The target is an Xre family transcriptional regulator from Lacticaseibacillus.

Target sequence: MSNSLRHYRREKEMSQLELAKQVGVTRLTISNIETGKTKDPATSITLRISEILGHSVDAIFGSENVNLDKHIPAQREEAVK

Starting nanobody, numbered sequentially along the chain: DVQLVESGGGLVQAGGSLGLSCAASGTISSINDMGWYRQAPGKQREMVATSYSDGRLHYADSAKGRFTISRDNAKNTVYLQMNSLKPEDTAVYYCNYLDLANEYRNIDYWGQGTQVTVSS

Folding the sequences together gives this model.
């Protein structure tokens, strides 16, 4: 859920709208991912973002936050459905 | 549900060409993107080329100038023409169909993949 999309987008000096246009989604979609309203964005969208921003999916979307209840290993990225 | 069938992979010498195709069938959404991704052993899957629902095309830097994506909407089929192939292009190539009809719930579908091997 927590991610670094806003950080890496701003590193490239891109607005949410500019990124959305390159990714092929709406600005709202980008905003919802950045704020956490979208908890499990589609894999193809994350890969497009990785290509556009030049950082790995793990760097942008991998959580470095440690939850005291549970530690979530990196290999648990399987589809939520 | 959407089913995807890729074809066209194989073994080719460096500098050669291959064409890939992918046909989508099933419940085709009103708004969707189709594209090609690839994954080499031990590496993250990466975008190669995407044909957006609005007709725009996007290529990864590694593909620009060498690969061409095209789409036949009547057949729900996307193609990838790969020219000037390099050993670095060796990977399993996956077709992707992204259902965009529901803005809050974008749904991915993936093919089984087709192996492309470029020998030096």
């Amino acid at each position: 859920m927590s991610n670094s999309l806003r950080h890496y987008r701003r590193e490239k000096e891109m607005s949410q709208l500019e990124l959305a246009k390159q990714v092929g989604v709406t600005r709202l979609t980008i905003s919802n991912i950045e704020t956490g309203k979208t908890k499990d964005p589609a894999t193809s969208i994350t890969l497009r973002i990785s290509e556009i921003l030049g950082h790995s999916v793990d760097a942008i979307f991998g959580s470095e936050n440690v939850n005291l209840d549970k530690h979530i290993p990196a290999q648990r990225e399987e589809a939520v459905k | 549900d959407v089913q995807l069938v890729e074809s066209g992979g194989g073994l080719v010498q460096a500098g050669g060409s291959l064409g890939l195709s992918c046909a989508a069938s099933g419940t085709i959404s009103s708004i969707n993107d189709m594209g090609w991704y690839r994954q080499a052993p031990g590496k993250q899957r990466e975008m190669v080329a995407t044909s957006y629902s609005d007709g725009r095309l996007h290529y990864a830097d590694s593909a620009k100038g060498r690969f061409t994506i095209s789409r036949d909407n009547a057949k729900n089929t996307v193609y990838l023409q790969m020219n000037s192939l390099k050993p670095e292009d060796t990977a399993v190539y996956y077709c992707n169909y992204l259902d965009l009809a529901n803005e809050y719930r974008n749904i991915d579908y993936w093919g089984q993949g087709t192996q492309v091997t470029v020998s030096s």

All structures and binding changes described here are computational predictions, not experimental observations.

The first design mutates the nanobody's Leu98 to Arg, in CDR3, and predicted affinity decreases sharply from that of the starting sequence, our initial reference. Leucine rests against Ile45 in a target helix, whereas the arginine variant cannot be placed on the target with confidence. A long, charged side chain is probably a poor partner for this hydrophobic spot.

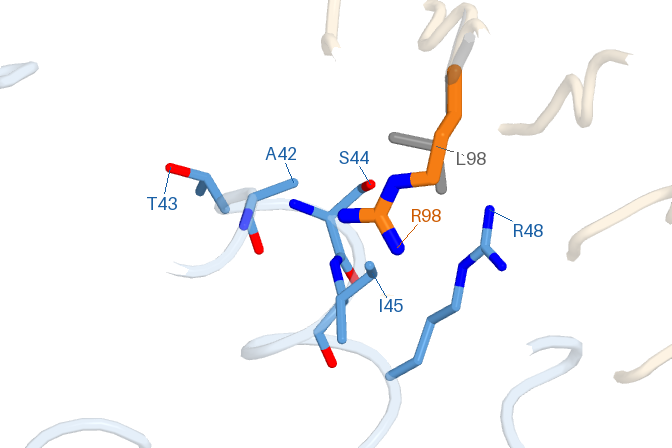
Leu98 to Arg, overlaid on the reference pose near target Ile45 and Arg48, with the old side chain gray, the new one orange and target residues blue. Throughout, dashed lines are the polar contacts of just the one model drawn; the text follows the consensus of the predictions, so the two can differ.

Changing Arg56 to Ile in CDR2 gives a design that comes out behind in the prediction. Arginine donates a hydrogen bond to the backbone of target Lys21. Isoleucine, shorter and nonpolar, cannot do so and makes no lasting contact. The binder's Tyr52 gains some packing against target Gln22, but apparently too little to compensate.

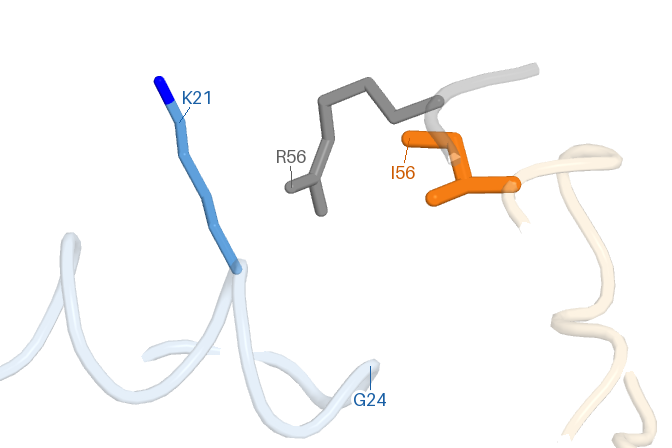
Arg56 to Ile, shown with target Lys21 and Gly24.

With Asp108 to Leu in CDR3, the modelled interaction gets much weaker. The aspartate lies against target Ala42 and Ser44, hydrogen bonding to the backbone of Thr43 and Ser44 and to the Ser44 side chain. Such a carboxylate is well suited to the exposed backbone amides at the start of a helix. Leucine is similar in shape but has no polar tip, which may explain why no reliable binding mode emerges.

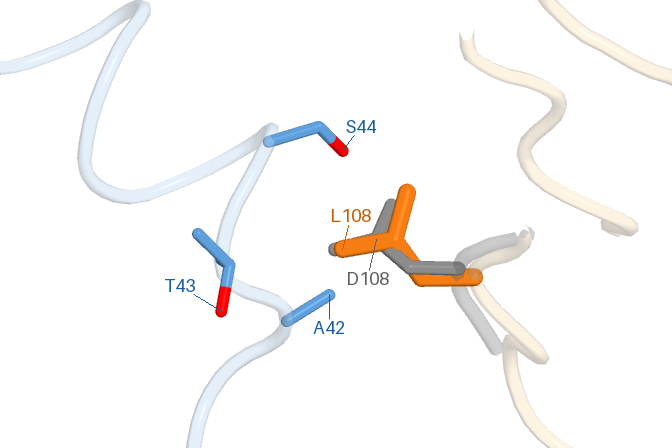
Asp108 to Leu, superimposed on the reference pose beside target Ala42, Thr43 and Ser44.

Back in CDR2, Tyr52 to Ser is predicted to diminish binding severely. Tyrosine covers target Val23 and Gly24, where a helix ends, and hydrogen bonds to the backbone of Gln22 and Val23. Serine keeps a hydroxyl but has neither the ring nor the reach, and the model no longer settles on a complex.

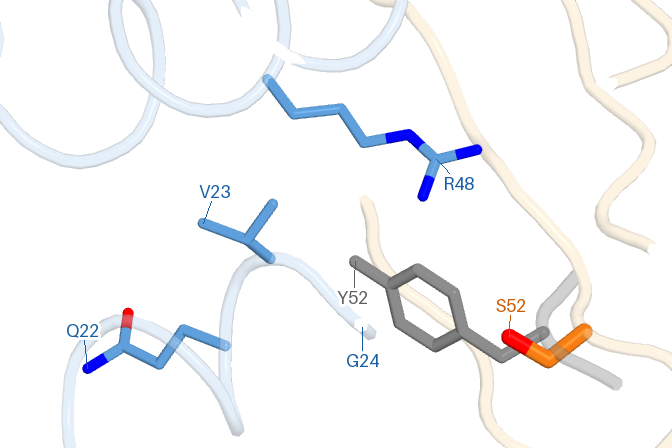
Tyr52 to Ser, overlaid on the reference pose near target Gln22, Val23 and Gly24.

The next design, Tyr52 to Thr, scores far below the reference in predicted binding. Its placement is again uncertain. Threonine's extra methyl group seems no substitute for a broad ring over target Val23 and Gly24, though these small residues cannot tell us whether the ring or its well-placed hydroxyl matters more.

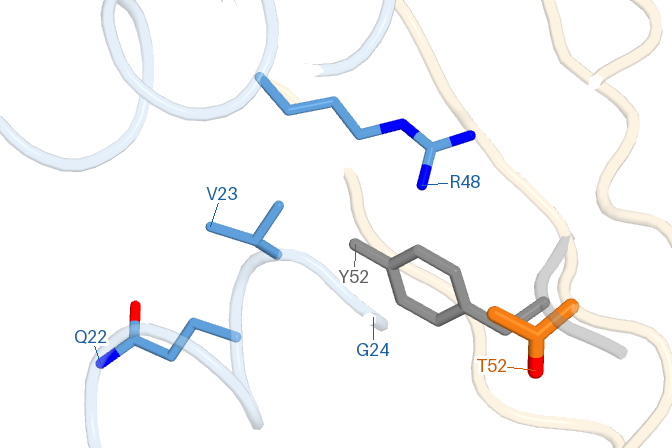
Tyr52 to Thr, set in the reference pose with target Gln22, Val23 and Gly24.

Tyr104 to Glu, in CDR3, leaves predicted affinity essentially unchanged. The tyrosine only grazes target Leu28 and Asn32, and the glutamate finds no regular partner. Although the nanobody shifts somewhat, this position appears to contribute little. The starting sequence remains the reference.

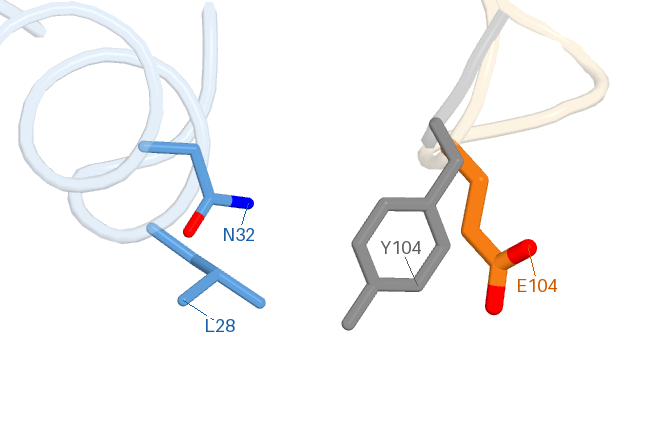
Tyr104 to Glu, shown with target Leu28 and Asn32.

When the mutation is Tyr52 to Phe, predicted affinity increases. Phenylalanine still lies over target Val23 and Gly24, but gives up the hydrogen bonds to the target backbone. Together with the serine and threonine designs, this points to the ring as the useful part. A partly buried hydroxyl must shed water, and its hydrogen bonds may not have repaid that cost. This design becomes the reference.

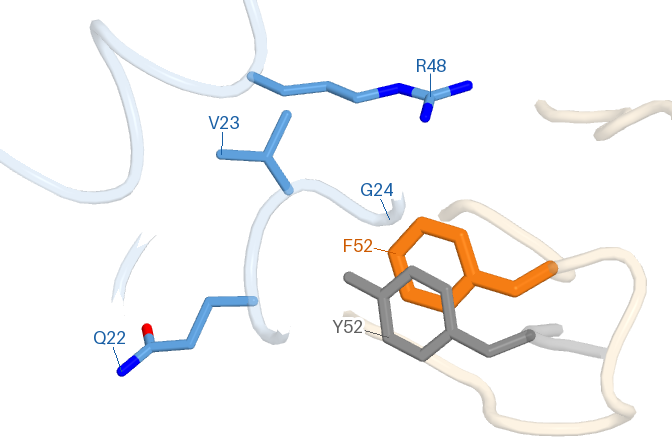
Tyr52 to Phe, shown with target Gln22, Val23 and Gly24.

Adding Leu98 to Phe produces a design that is level with the new reference in the prediction. Where leucine touches only target Ile45, the ring also reaches Ala42 and Ser44. However, the nanobody binds in a different pose, so this is not simply extra packing added to the same interface. Leu98 is retained.

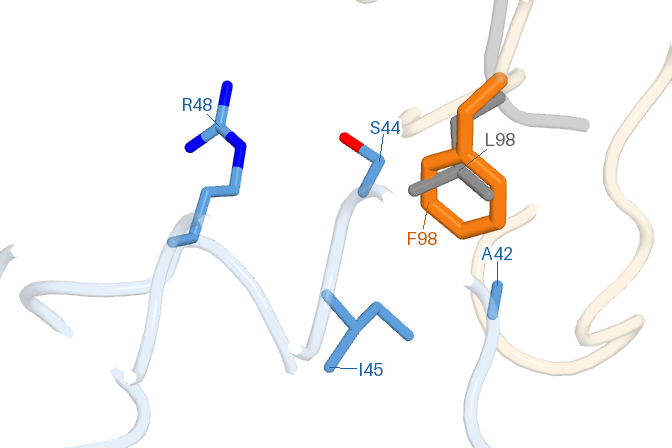
Leu98 to Phe, shown with target Ala42, Ser44, Ile45 and Arg48.

Further along CDR3, Asn106 to Lys is predicted to boost binding. Asparagine sits against target Ile45, while lysine instead lies along Thr29, on another target helix, and hydrogen bonds to it. The binder's Glu103 also gains a hydrogen bond to Thr29. Lysine's length and terminal donor plausibly help fasten the loop to this polar site. The reference now carries both Phe52 and Lys106.

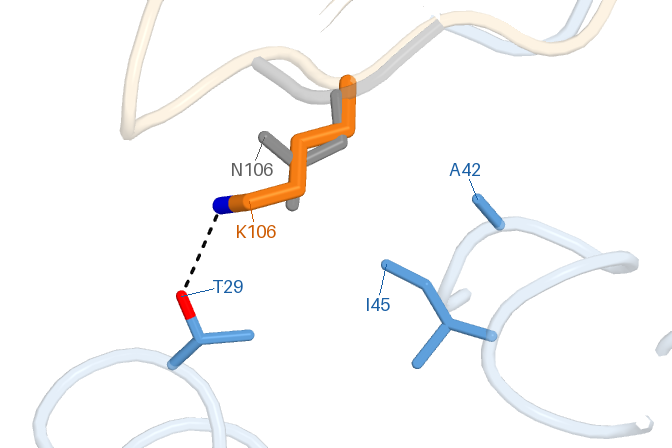
Asn106 to Lys, shown with target Thr29, Ala42 and Ile45.

His58 to Asn, in CDR2, makes no appreciable difference to the modelled interaction. Histidine just brushes target Ile52, whereas asparagine hydrogen bonds to the backbone of target Gln22. Elsewhere, the binder's Gln44 picks up contact with target Ser56, and its Tyr104 loses the contact it has with target Leu28 in the current reference. These gains and losses may cancel, and the mutation is not kept.

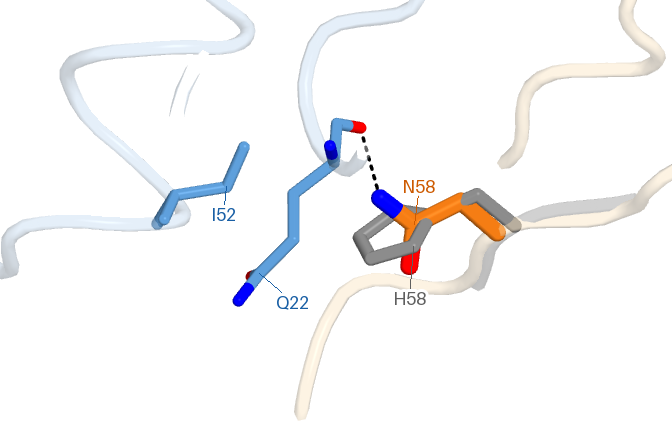
His58 to Asn, shown with target Gln22 and Ile52.

The design with Asp33 to Tyr, in CDR1, comes out far behind in the prediction. Aspartate forms a salt bridge with target Arg48. Tyrosine still touches Arg48, and Ser44 too, but cannot pair with the charge, and the pose shifts. The binder's Tyr37 trades its hydrogen bond to Arg48 for one to the target Ser44 backbone, Phe52 leaves target Val23, and Arg56 lets go of target Lys21. Lost charge and added bulk probably combine to unsettle the surrounding interface.

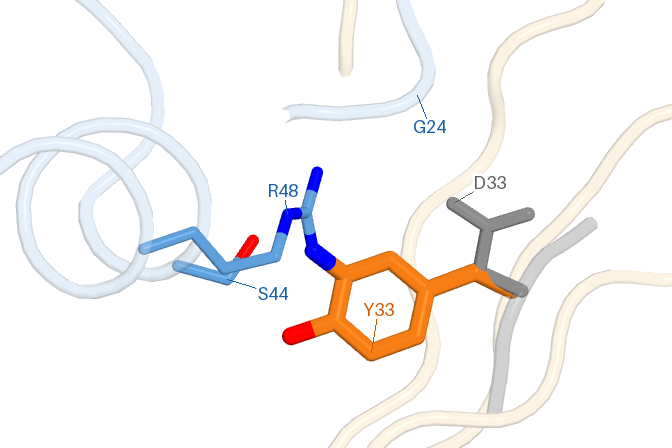
Asp33 to Tyr, shown with target Gly24, Ser44 and Arg48.

Reversing a charge with Lys106 to Asp makes the modelled interaction much weaker. The hydrogen bond and packing with target Thr29 disappear, and the nanobody adopts another pose, in which the aspartate forms salt bridges with target Arg9 and Arg10. Attractive as these look, they belong to a less favored arrangement and give no reason to put an acid here.

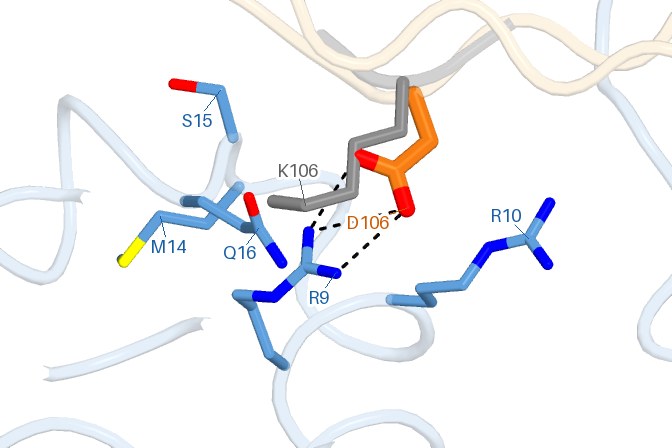
Lys106 to Asp, with the old binder overlaid on the new pose near target Arg9 and Arg10.

At the base of CDR3, Asn96 to Leu causes a large decrease in predicted affinity. Asparagine has only marginal contact with target Ser44 and Arg48, while leucine presses against Ser44 and the pose moves. The contacts alone do not explain so large an effect, although a hydrophobic group may fit badly beside these polar residues.

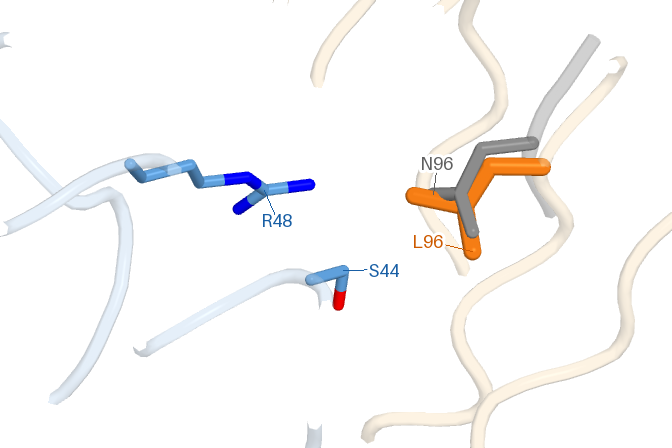
Asn96 to Leu, shown with target Ser44 and Arg48.

With Tyr104 to Arg, predicted binding holds roughly steady. The contact with target Leu28 gives way to one with the target's terminal Lys81, an awkward pairing of like charges. Meanwhile target Arg76 forms a salt bridge with the binder's Asp1 and touches its Ile107 and Tyr109. These contacts with the target's tail bring no net benefit, so Tyr104 stays in the reference.

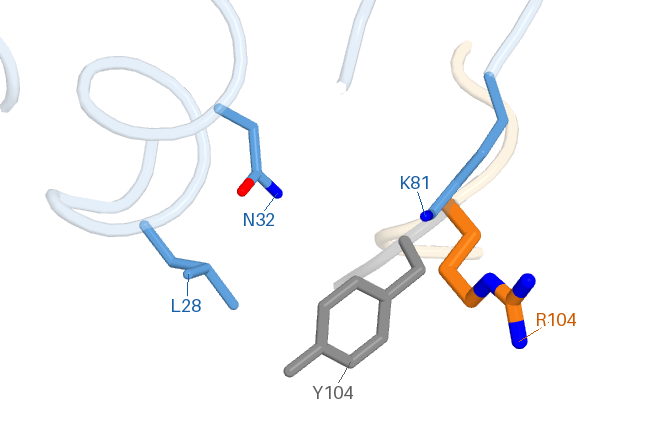
Tyr104 to Arg, shown with target Leu28, Asn32 and Lys81.

Leu98 to Ala scores far below the reference in the prediction. No dependable pose is found. Alanine is nonpolar, but its methyl group is probably too short to replace leucine against target Ile45, suggesting that size matters here as well as chemistry.

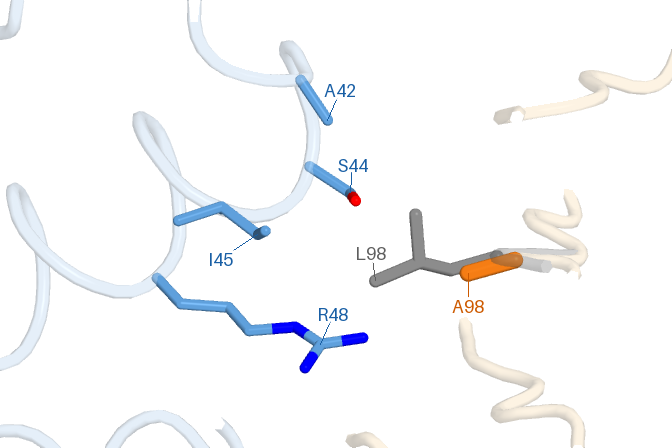
Leu98 to Ala, overlaid on the reference pose near target Ser44, Ile45 and Arg48.

Mutating Lys106 to Val is predicted to diminish binding greatly. Valine cannot reproduce lysine's hydrogen bond to target Thr29, and the binder's Glu103 loses its hold on both Thr26 and Thr29. In the shifted pose, CDR3 meets the target's tail: Val106 touches Lys81 and pairs its backbone with that of Ala79, while the binder's Asp108 pairs likewise with Glu77. Lysine therefore seems to support its neighbors' contacts as well as making its own.

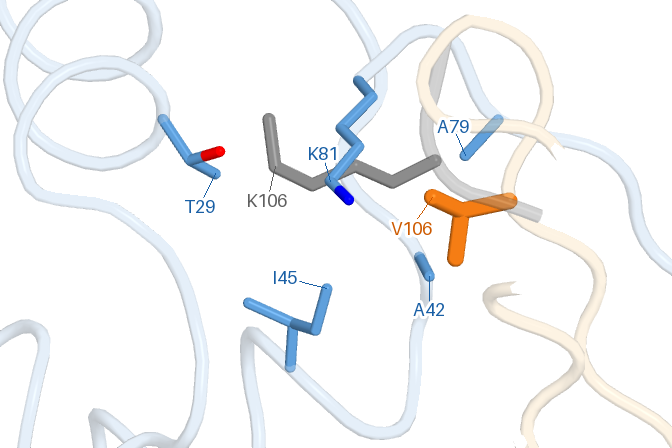
Lys106 to Val, shown with target Thr29, Ile45, Ala79 and Lys81.

Leu98 to Phe returns, now alongside Lys106, and predicted affinity decreases steeply. Leucine's contact with target Ile45 is replaced by no trustworthy pose at all. The same mutation was neutral with Asn106, but came with a different pose, which Lys106 may not accommodate. A mutation tolerated in one background need not be tolerated in another.

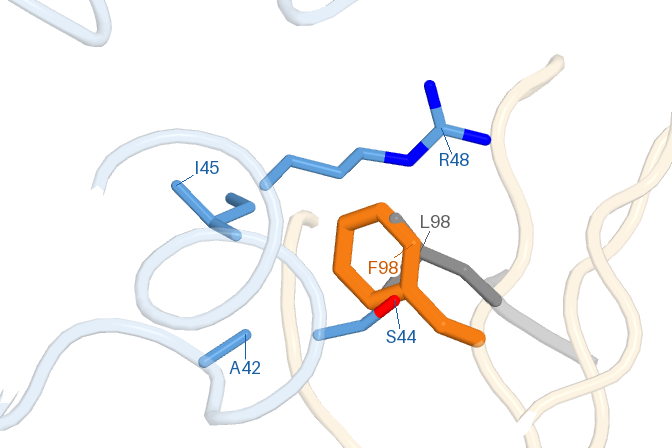
Leu98 to Phe in the Lys106 background, shown with target Ala42, Ser44, Ile45 and Arg48.

For Asp108 to Arg, the modelled interaction gets far weaker. The binding mode becomes uncertain once aspartate's hydrogen bonds to target Thr43 and Ser44 are removed. Arginine is polar, but it is a bulky donor where the target appears to need a compact acceptor, something leucine also could not supply.

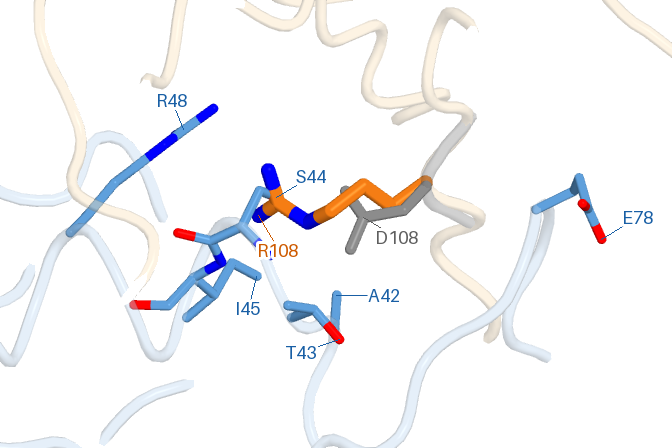
Asp108 to Arg, superimposed on the reference pose near target Thr43, Ser44 and Arg48.

The design carrying Leu98 to Asp comes out a long way behind in the prediction. The model cannot dock it convincingly. Putting a carboxylate against target Ile45 would sacrifice hydrophobic contact and strip water from a charge, a likely problem for arginine here too.

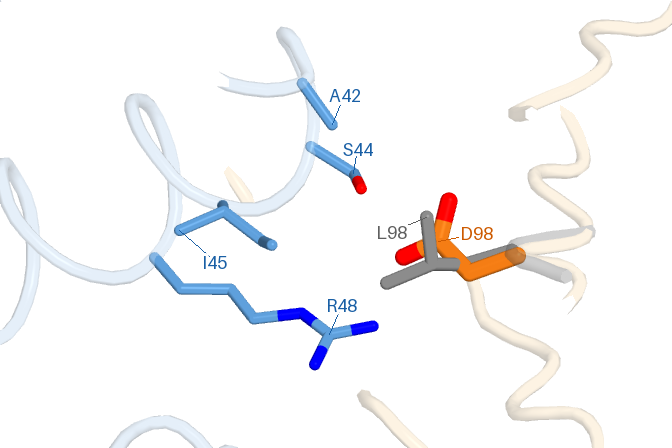
Leu98 to Asp, overlaid on the reference pose near target Ser44, Ile45 and Arg48.

The best design overall thus combines Tyr52 to Phe with Asn106 to Lys. Its predicted binding is far stronger than that of the starting nanobody, and its interface is modelled with confidence.

Final sequence: DVQLVESGGGLVQAGGSLGLSCAASGTISSINDMGWYRQAPGKQREMVATSFSDGRLHYADSAKGRFTISRDNAKNTVYLQMNSLKPEDTAVYYCNYLDLANEYRKIDYWGQGTQVTVSS

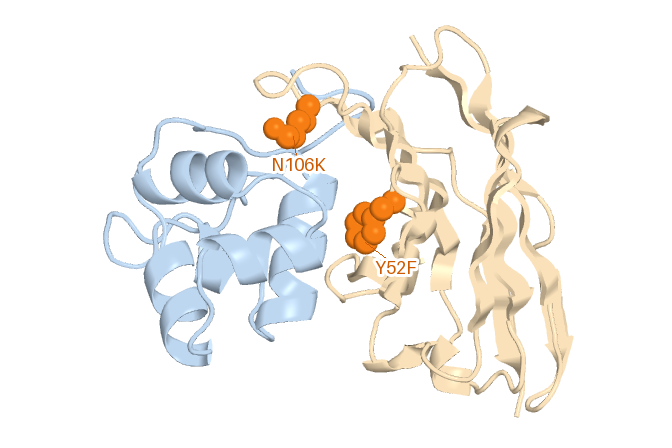
The whole final complex, with the target pale blue, the nanobody pale orange and the side chains that differ from the start as orange spheres.

For this target, the predictions favor small acidic residues and well-fitted hydrophobic ones around the helix that begins at Thr43. Binder Asp33 pairs with target Arg48, Asp108 accepts hydrogen bonds from target Thr43 and Ser44, and Leu98 meets target Ile45. Nearby, binder position 96 does better as asparagine than as leucine. Binder Tyr37, Gln44, Arg45, Met47 and Trp110 line the same helix with framework contacts, but their preferences are untested.

Beyond that helix, the predictions favor a nonpolar aromatic ring at binder position 52, over target Val23 and Gly24. They also favor long hydrogen bond donors: Arg56 for the backbone of target Lys21, and Lys106 for target Thr29, with binder Glu103 engaging Thr26 and Thr29 alongside it. Binder positions 58 and 104 tolerate the replacements tried.

The changes to avoid, on these predictions, are giving up either aspartate, shrinking the ring at 52, and putting short nonpolar residues at 56 or 106 or an acid at 106. Position 98 should not be charged or very small, nor phenylalanine when Lys106 is present. New contacts with the target's tail, or with its Arg9 and Arg10, bring no predicted gain in these designs.